# An antibody Fv against an Achromobacter cold shock domain-containing protein

An arginine on a loop, near two phenylalanines and a tyrosine on neighbouring strands, was the most distinctive residue of this site on a cold shock domain-containing protein from Achromobacter.

Target sequence: MIIGTVKFVARSGLFGMISRDDRLPKVYVSLQELQRAGGKALRKGQRFGFELSTPKTEARPQAVNLFFLEEGGK

Starting Fv: VH: EVQLVESGAEVVKPGASVKMSCKASGYTFTDYDMHWIKQTPGQGLEWIGAISPFFGVSSYTQKFKVKATLTSDKSSSTAYMQLSSLTSEDSAVYFCARQHWEEDISMDYWGQGTSVTVSS VL: DIVMTQSPASLTVSLGQRATISCRASKSLGGDLSKHVHWYQQRPGQPPKLLIYLVSKLASGVPARFNGSGSGTDFTLNIHPVEEEDAATYYCQHDYGTSVTFGSGTKLEIK

This is the structural model for those sequences.
Amino acid sequence: MIIGTVKFVARSGLFGMISRDDRLPKVYVSLQELQRAGGKALRKGQRFGFELSTPKTEARPQAVNLFFLEEGGK
Amino acid sequence: EVQLVESGAEVVKPGASVKMSCKASGYTFTDYDMHWIKQTPGQGLEWIGAISPFFGVSSYTQKFKVKATLTSDKSSSTAYMQLSSLTSEDSAVYFCARQHWEEDISMDYWGQGTSVTVSS
Amino acid sequence: DIVMTQSPASLTVSLGQRATISCRASKSLGGDLSKHVHWYQQRPGQPPKLLIYLVSKLASGVPARFNGSGSGTDFTLNIHPVEEEDAATYYCQHDYGTSVTFGSGTKLEIK
């Protein structure tokens, strides 16, 4: 399980980028994944535990199976 | 030169569906999200929703969640909107407009609009 | 959701004079929300064109006679001096994430 913090949210609110606590490269997260975990909107500073998507020939893994950290996930 | 070129006018029967397109050129298609806006005469501008072509993720206003479906094709730099179960209330001009991921500029380029007329 | 209420619905201004268009948010916009008010110009038969973004910043190619200002609930577009090509409908907009709303529009006519 990987932990990270949302550091960027697109102007449209449709996706963001998570900075990982393990200092590996940032990963993208979609609004759809946040909503699947019970959230309403992506916000900078949100903290999640997550897994990485299975990469395809596409270059970019994404954060999936999000869960909010308790007090630290606000 | 940035351009958004929308598909031509549609005249359709009630109950039908229509799929319109918005072809982008002059910029990196996947660096921008695409918005769709409805304009009725005298009613002004109404936001329908947006799609991120890079992620294939979309969001809609509640009013349009059933009415509209947004898709995109990265290989042709084209965004699509399908409207279903058309009624006379869907007769309008529909615009696409781009918005950059990070820049503080809002919708800086718009398509020319697609006119949809629903008549029996 | 934020409702943006524009006034007046229409106005007629003599060439060379000042046009003032108001946009009021349904609740006070503070913090990060306060800067996401934009203005668009739509000439007859054309799509809207971005005029001002982030309350007061001129979009590329927009002449300095356009001026945006405001905070909280009250935002203003000023056009001075008004020129013939300014005959159009003007819309304010608030956008924040997936929340996008436009004002009802103000039609400007030139005498």

Numbering runs sequentially along each chain, following no antibody scheme. All structures and binding changes were computed, and none was confirmed by measurement.

Initially, target Arg11 formed a salt bridge with heavy-chain Asp104 and hydrogen bonds with light-chain His36 and the backbone of heavy-chain Trp101. Target Ser12 hydrogen-bonded to heavy-chain Asp33 and light-chain Thr98, while CDR-H2 and CDR-H3 covered target Phe8, Phe15 and Tyr28.

## Step 1: heavy-chain Val57→Glu and Ser59→Phe

Predicted affinity fell sharply with these CDR-H2 mutations. Both original residues had grazed target Leu14, and the variant could not be placed reliably. Added charge or bulk may have suited this edge poorly, and the starting Fv remained the working design.

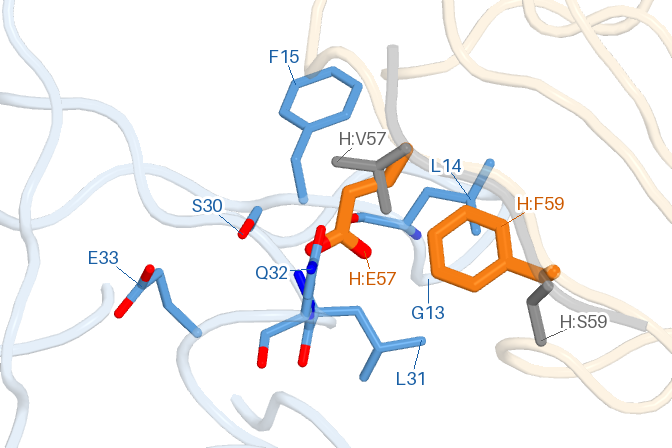
Heavy-chain Val57→Glu and Ser59→Phe are overlaid on the earlier pose near target Leu14 and Leu31, with old side chains gray, new ones orange and target residues blue. These views use one predicted model apiece and draw its polar contacts as dashes; the text counts only contacts that most of the models share.

## Step 2: heavy-chain Asp33→Glu and Trp101→Pro

This pair was predicted to weaken binding and was dropped. Asp33 in CDR-H1 had hydrogen-bonded to target Ser12, while Trp101 in CDR-H3 had lain against target Phe15. No dependable pose emerged, but glutamate's extra length or proline's lack of an aromatic ring and backbone NH could have been responsible.

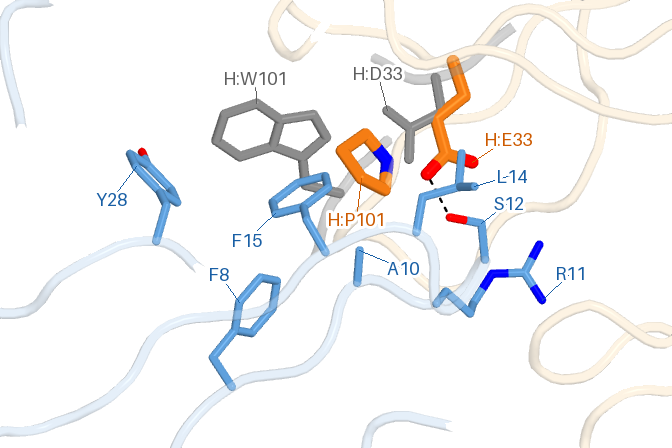
Heavy-chain Asp33→Glu and Trp101→Pro appear with target Arg11, Ser12 and Phe15.

## Step 3: heavy-chain Phe54→Leu and Glu103→Leu

With the two leucines, the modelled interface improved greatly, and this became the working design. In CDR-H2, position 54 exchanged packing against target Tyr28 for light contact with Phe15 and Arg60. In CDR-H3, position 103 only brushed target Arg11 before and after.

Heavy-chain Trp101, however, gained packing against target Phe8, suggesting that the loops had settled differently. The mutated residues' own contacts did not explain the gain, and neither could be credited alone.

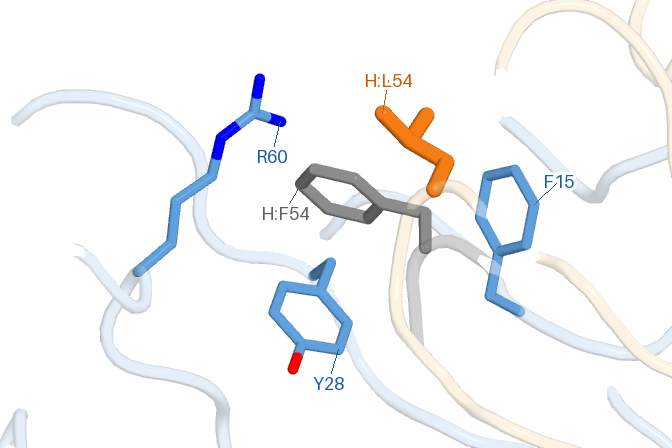
Heavy-chain Phe54→Leu appears with target Phe15, Tyr28 and Arg60.

## Step 4: heavy-chain Ser59→Met and Glu102→Val

The modelled interface deteriorated markedly, so neither mutation was kept. The serine had skimmed target Leu14 and Leu31, and the glutamate had rested against target Phe8. Hydrophobic replacements might seem suited to such neighbours, but the variant's placement was too uncertain to explain the loss.

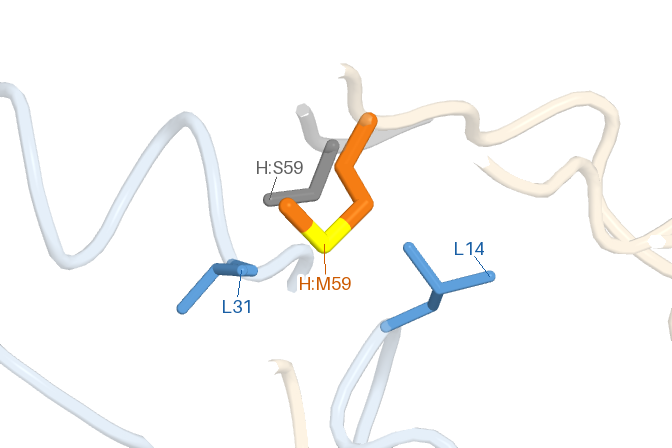
Heavy-chain Ser59→Met appears beside target Leu14 and Leu31.

## Step 5: heavy-chain Asp33→Ile and Ile51→Ser

Predicted affinity fell far below that of the working design. The aspartate had contacted target Ser12 and Leu14, whereas the original isoleucine had scarcely reached Leu14. The new contacts were unresolved. Isoleucine cannot supply aspartate's side-chain hydrogen bond, and serine may also have loosened the support for CDR-H2.

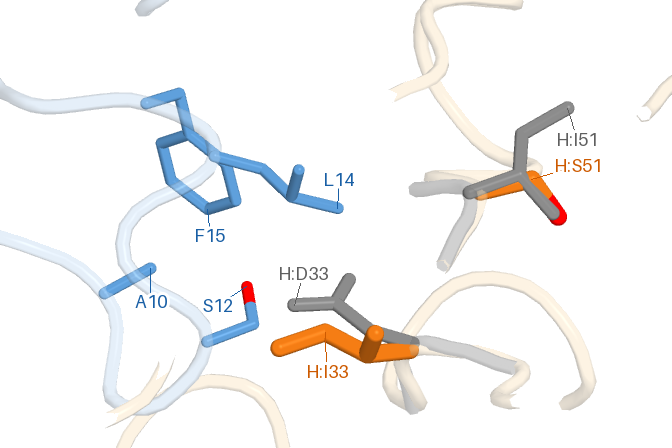
Heavy-chain Asp33→Ile and Ile51→Ser are overlaid on the earlier pose near target Ser12 and Leu14.

## Step 6: heavy-chain Gln99→Trp and Asp104→Tyr

These CDR-H3 aromatics were predicted to weaken binding greatly. The glutamine had lightly touched target Arg11 and Ser12, and the aspartate had formed a salt bridge with Arg11. The variant found no convincing pose, plausibly because it removed a complementary charge while crowding the arginine.

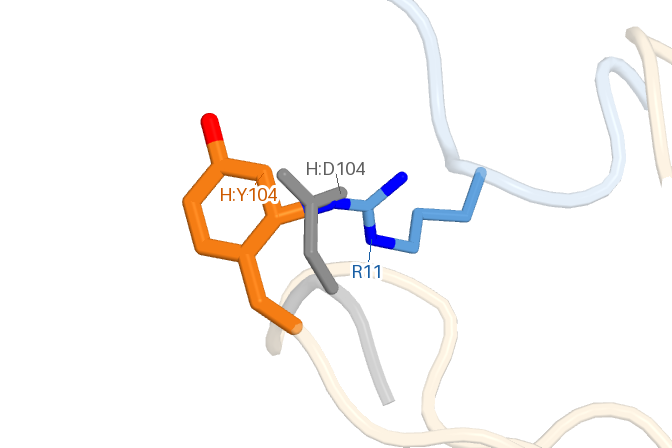
Heavy-chain Asp104→Tyr appears with target Arg11.

## Step 7: heavy-chain Phe55→Met and Ser59→Tyr

A steep fall in predicted affinity followed these CDR-H2 mutations. The phenylalanine had packed against target Phe15, Tyr28 and Arg60, and no trustworthy arrangement replaced it. Losing that ring may have mattered, although every larger replacement for heavy-chain Ser59 had now appeared in a losing pair.

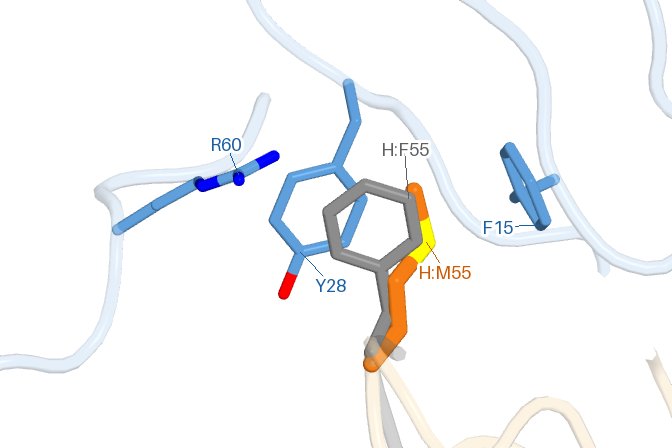
Heavy-chain Phe55→Met is overlaid on the earlier pose near target Phe15, Tyr28 and Arg60.

## Step 8: heavy-chain Val57→Gln and light-chain Gly97→Asp

Here the modelled interface deteriorated severely. The glutamine kept valine's packing against target Leu14 but lost that against Ser30. In CDR-L3, the glycine had bordered target Arg11, Ser12 and Gly13, whereas the aspartate met target Ala41 and formed a salt bridge with Arg43. Those partners lay outside the original site, suggesting that the Fv had shifted.

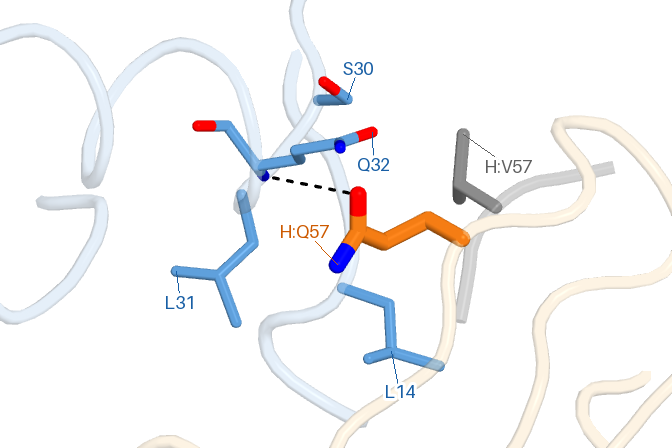
Heavy-chain Val57→Gln appears with target Leu14 and Ser30.

## Step 9: heavy-chain Asp33→Ile and Trp101→Phe

Binding was predicted to be much weaker with this pair, and its geometry remained uncertain. Isoleucine removed the side chain that had hydrogen-bonded to target Ser12. Phenylalanine preserved aromatic character but may have been too small to span target Phe8 and Phe15 as tryptophan had.

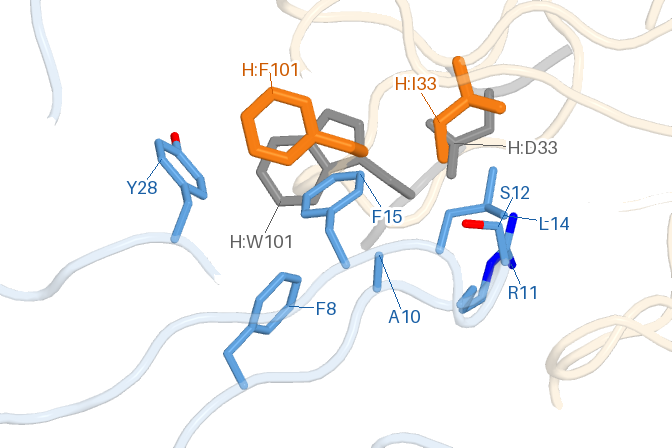
Heavy-chain Asp33→Ile and Trp101→Phe appear with target Phe8, Ser12 and Phe15.

## Step 10: heavy-chain Asp104→Leu and light-chain Asp95→Arg

Replacing these aspartates made predicted affinity fall steeply. In the working design, both had formed salt bridges with target Arg11, from CDR-H3 and CDR-L3 respectively. No reliable complex emerged, but neutralising one charge and reversing the other probably made the pocket inhospitable to arginine.

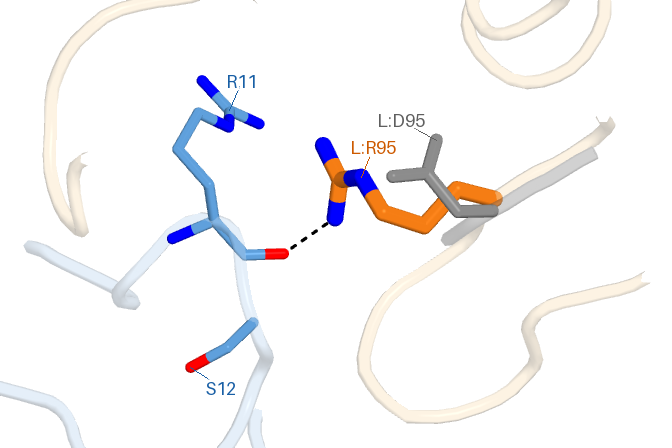
Light-chain Asp95→Arg appears near target Arg11 and Ser12.

## Step 11: heavy-chain Trp101→His and Asp104→Thr

The modelled interface deteriorated greatly, leaving the working design from step 3 in place. Histidine offered less surface than tryptophan for target Phe8 and Phe15, and neutral threonine could not reproduce the salt bridge to target Arg11. Either loss could have contributed, though the new contacts were undetermined.

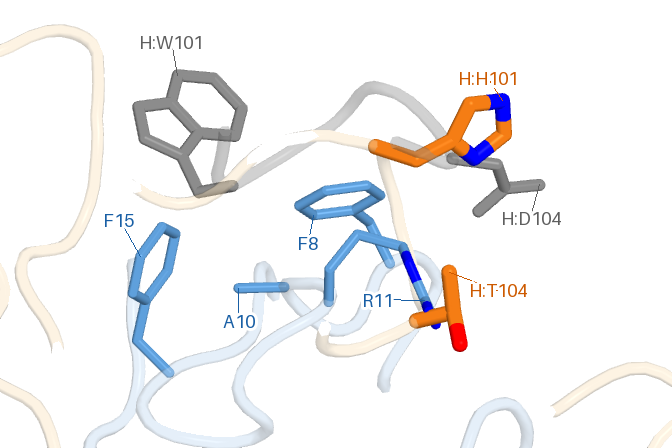
Heavy-chain Trp101→His and Asp104→Thr are overlaid on the earlier pose near target Phe8, Arg11 and Phe15.

## Step 12: heavy-chain Phe55→Leu and light-chain His36→Gly

Predicted affinity rose, and both mutations entered the working design. The new leucine retained packing against target Phe15 and Tyr28, though not Arg60, and heavy-chain Leu54 now packed against both rings too. In CDR-L1, glycine only grazed target Arg11, as histidine had in the preceding working design.

Adjacent leucines may have fitted the aromatic patch more closely, but their contribution could not be separated from the removal of histidine.

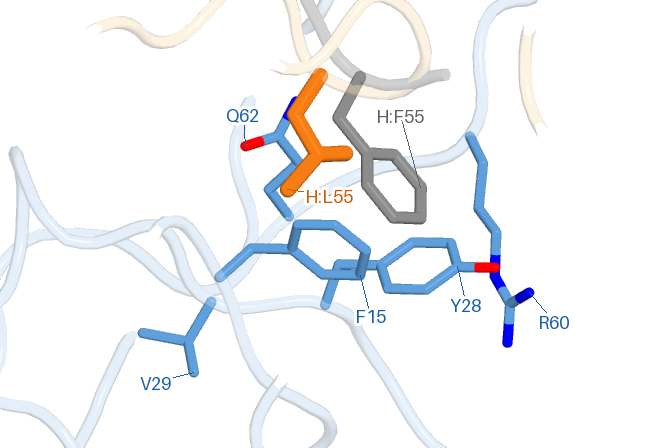
Heavy-chain Phe55→Leu appears with target Phe15, Tyr28 and Arg60.

## Step 13: heavy-chain Asp33→Leu and Leu55→Phe

Together, these mutations were predicted to weaken binding substantially, and no clear pose resulted. Leucine could not replace aspartate's hydrogen bond to target Ser12. Because the restored phenylalanine had fitted against target Phe15 and Tyr28 in earlier designs, losing the aspartate seemed the likelier cause.

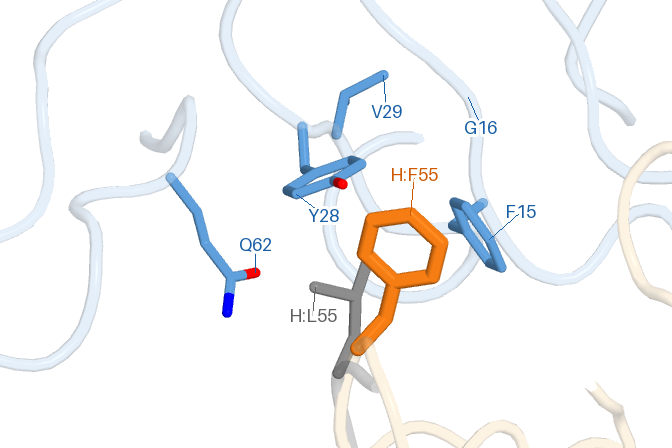
Heavy-chain Leu55→Phe is overlaid on the earlier pose near target Phe15 and Tyr28.

## Step 14: heavy-chain Glu102→Ala and light-chain Thr98→Ser

Predicted affinity held about level, and the pair was not adopted. Alanine gave up most of glutamate's contact with target Phe8, while serine preserved threonine's backbone hydrogen bond to target Ser12. Neither original side chain therefore appeared essential.

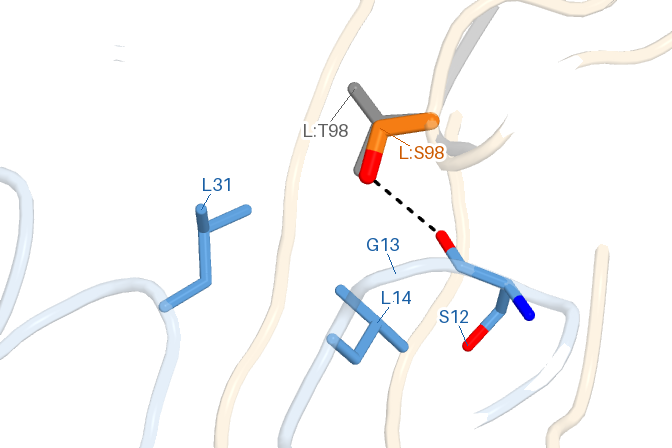
Light-chain Thr98→Ser appears beside target Ser12, Gly13 and Leu14.

## Step 15: heavy-chain Leu55→Val and light-chain Thr98→Gly

With these smaller residues, the modelled interface deteriorated. Valine still packed against target Phe15 but traded Tyr28 for Ser30, and glycine lost the backbone hydrogen bond to target Ser12. Valine may have lacked reach, while glycine's flexibility may have unsettled a backbone that threonine and serine both held in position.

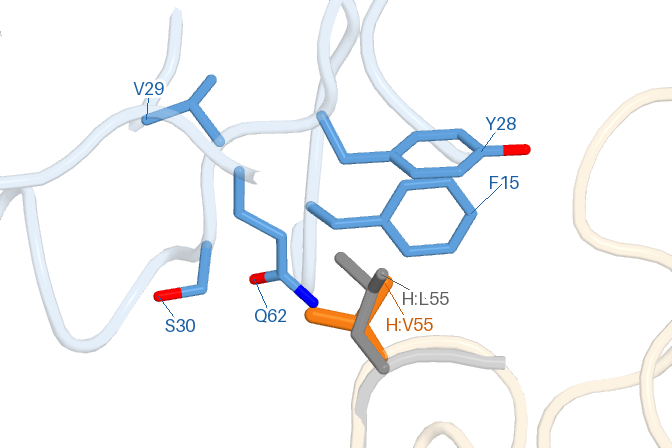
Heavy-chain Leu55→Val appears with target Phe15, Tyr28 and Ser30.

## Step 16: heavy-chain Met34→Ile and light-chain Gly36→Glu

This combination brought a large fall in predicted affinity. Glutamate turned a faint contact with target Arg11 into a salt bridge, but the arginine lost its bridge to light-chain Asp95 and its packing with heavy-chain Gln99. The new acid may thus have competed with existing partners. Heavy-chain position 34 made no steady target contact in either form, although an indirect effect remained possible.

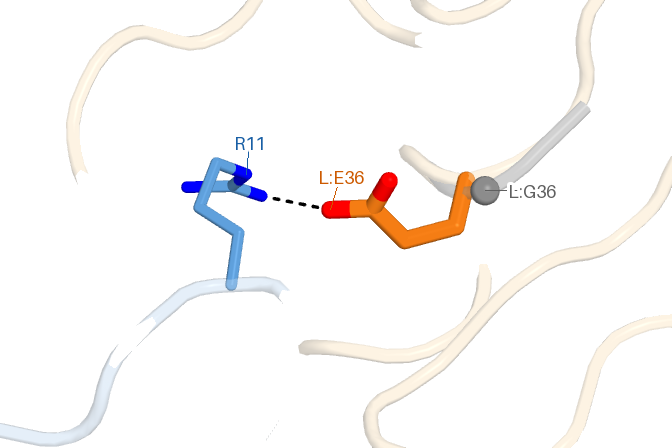
Light-chain Gly36→Glu appears with target Arg11.

## Step 17: heavy-chain Val57→Phe and light-chain Gly36→Ile

Enlarging both residues was predicted to weaken binding considerably. The valine had packed against target Ser30, and the glycine had lain at the fringe of target Arg11. Crowding at either spot was plausible, but there was no credible pose to confirm it.

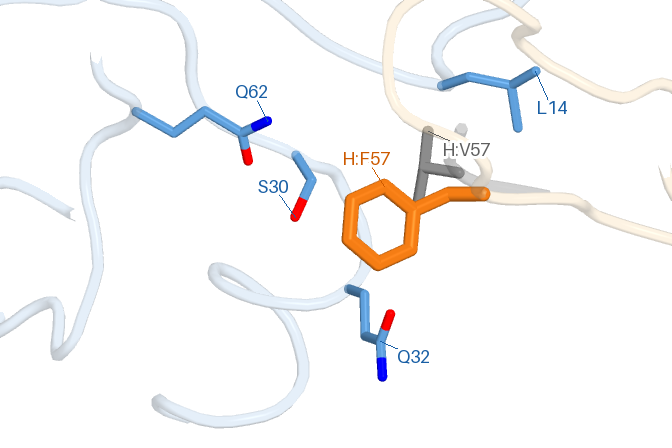
Heavy-chain Val57→Phe appears near target Leu14, Ser30 and Gln32.

## The final design

The best design came from step 12 and carried heavy-chain Phe54→Leu, Phe55→Leu and Glu103→Leu with light-chain His36→Gly. Its predicted affinity was far above that of the starting Fv, with moderate confidence in the modelled interface.

Final Fv: VH: EVQLVESGAEVVKPGASVKMSCKASGYTFTDYDMHWIKQTPGQGLEWIGAISPLLGVSSYTQKFKVKATLTSDKSSSTAYMQLSSLTSEDSAVYFCARQHWELDISMDYWGQGTSVTVSS VL: DIVMTQSPASLTVSLGQRATISCRASKSLGGDLSKGVHWYQQRPGQPPKLLIYLVSKLASGVPARFNGSGSGTDFTLNIHPVEEEDAATYYCQHDYGTSVTFGSGTKLEIK

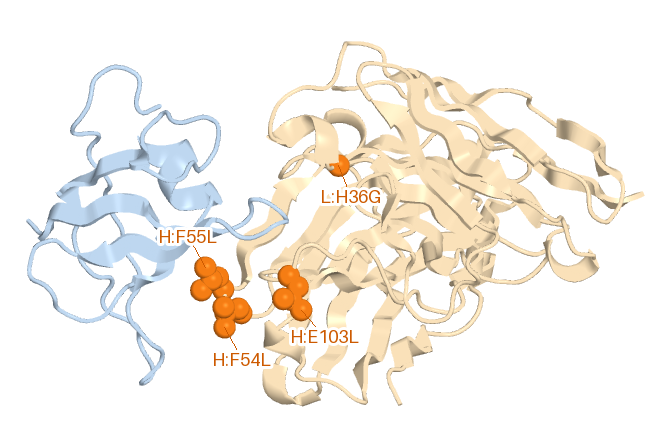
The final complex shows the target in pale blue, the binder in pale orange and the mutated side chains as orange spheres.

## What this target wants from a binder

The predictions favored polar partners for the target loop: heavy-chain Asp104, heavy-chain Gln99 and light-chain Asp95 around Arg11, and heavy-chain Asp33 at Ser12. Threonine or serine at light-chain position 98 maintained a further backbone bond to target Ser12.

For the aromatic patch, they favored heavy-chain Trp101 across target Phe8 and Phe15, with heavy-chain Leu54 and Leu55 against target Phe15 and Tyr28. Heavy-chain Leu103 and light-chain Gly36 accompanied the gains despite little direct contact.

The predictions argued against replacing those aspartates or the tryptophan, enlarging heavy-chain Val57 or Ser59, and adding salt bridges at the expense of established contacts. Because every step paired two mutations, each single-position preference remained an inference.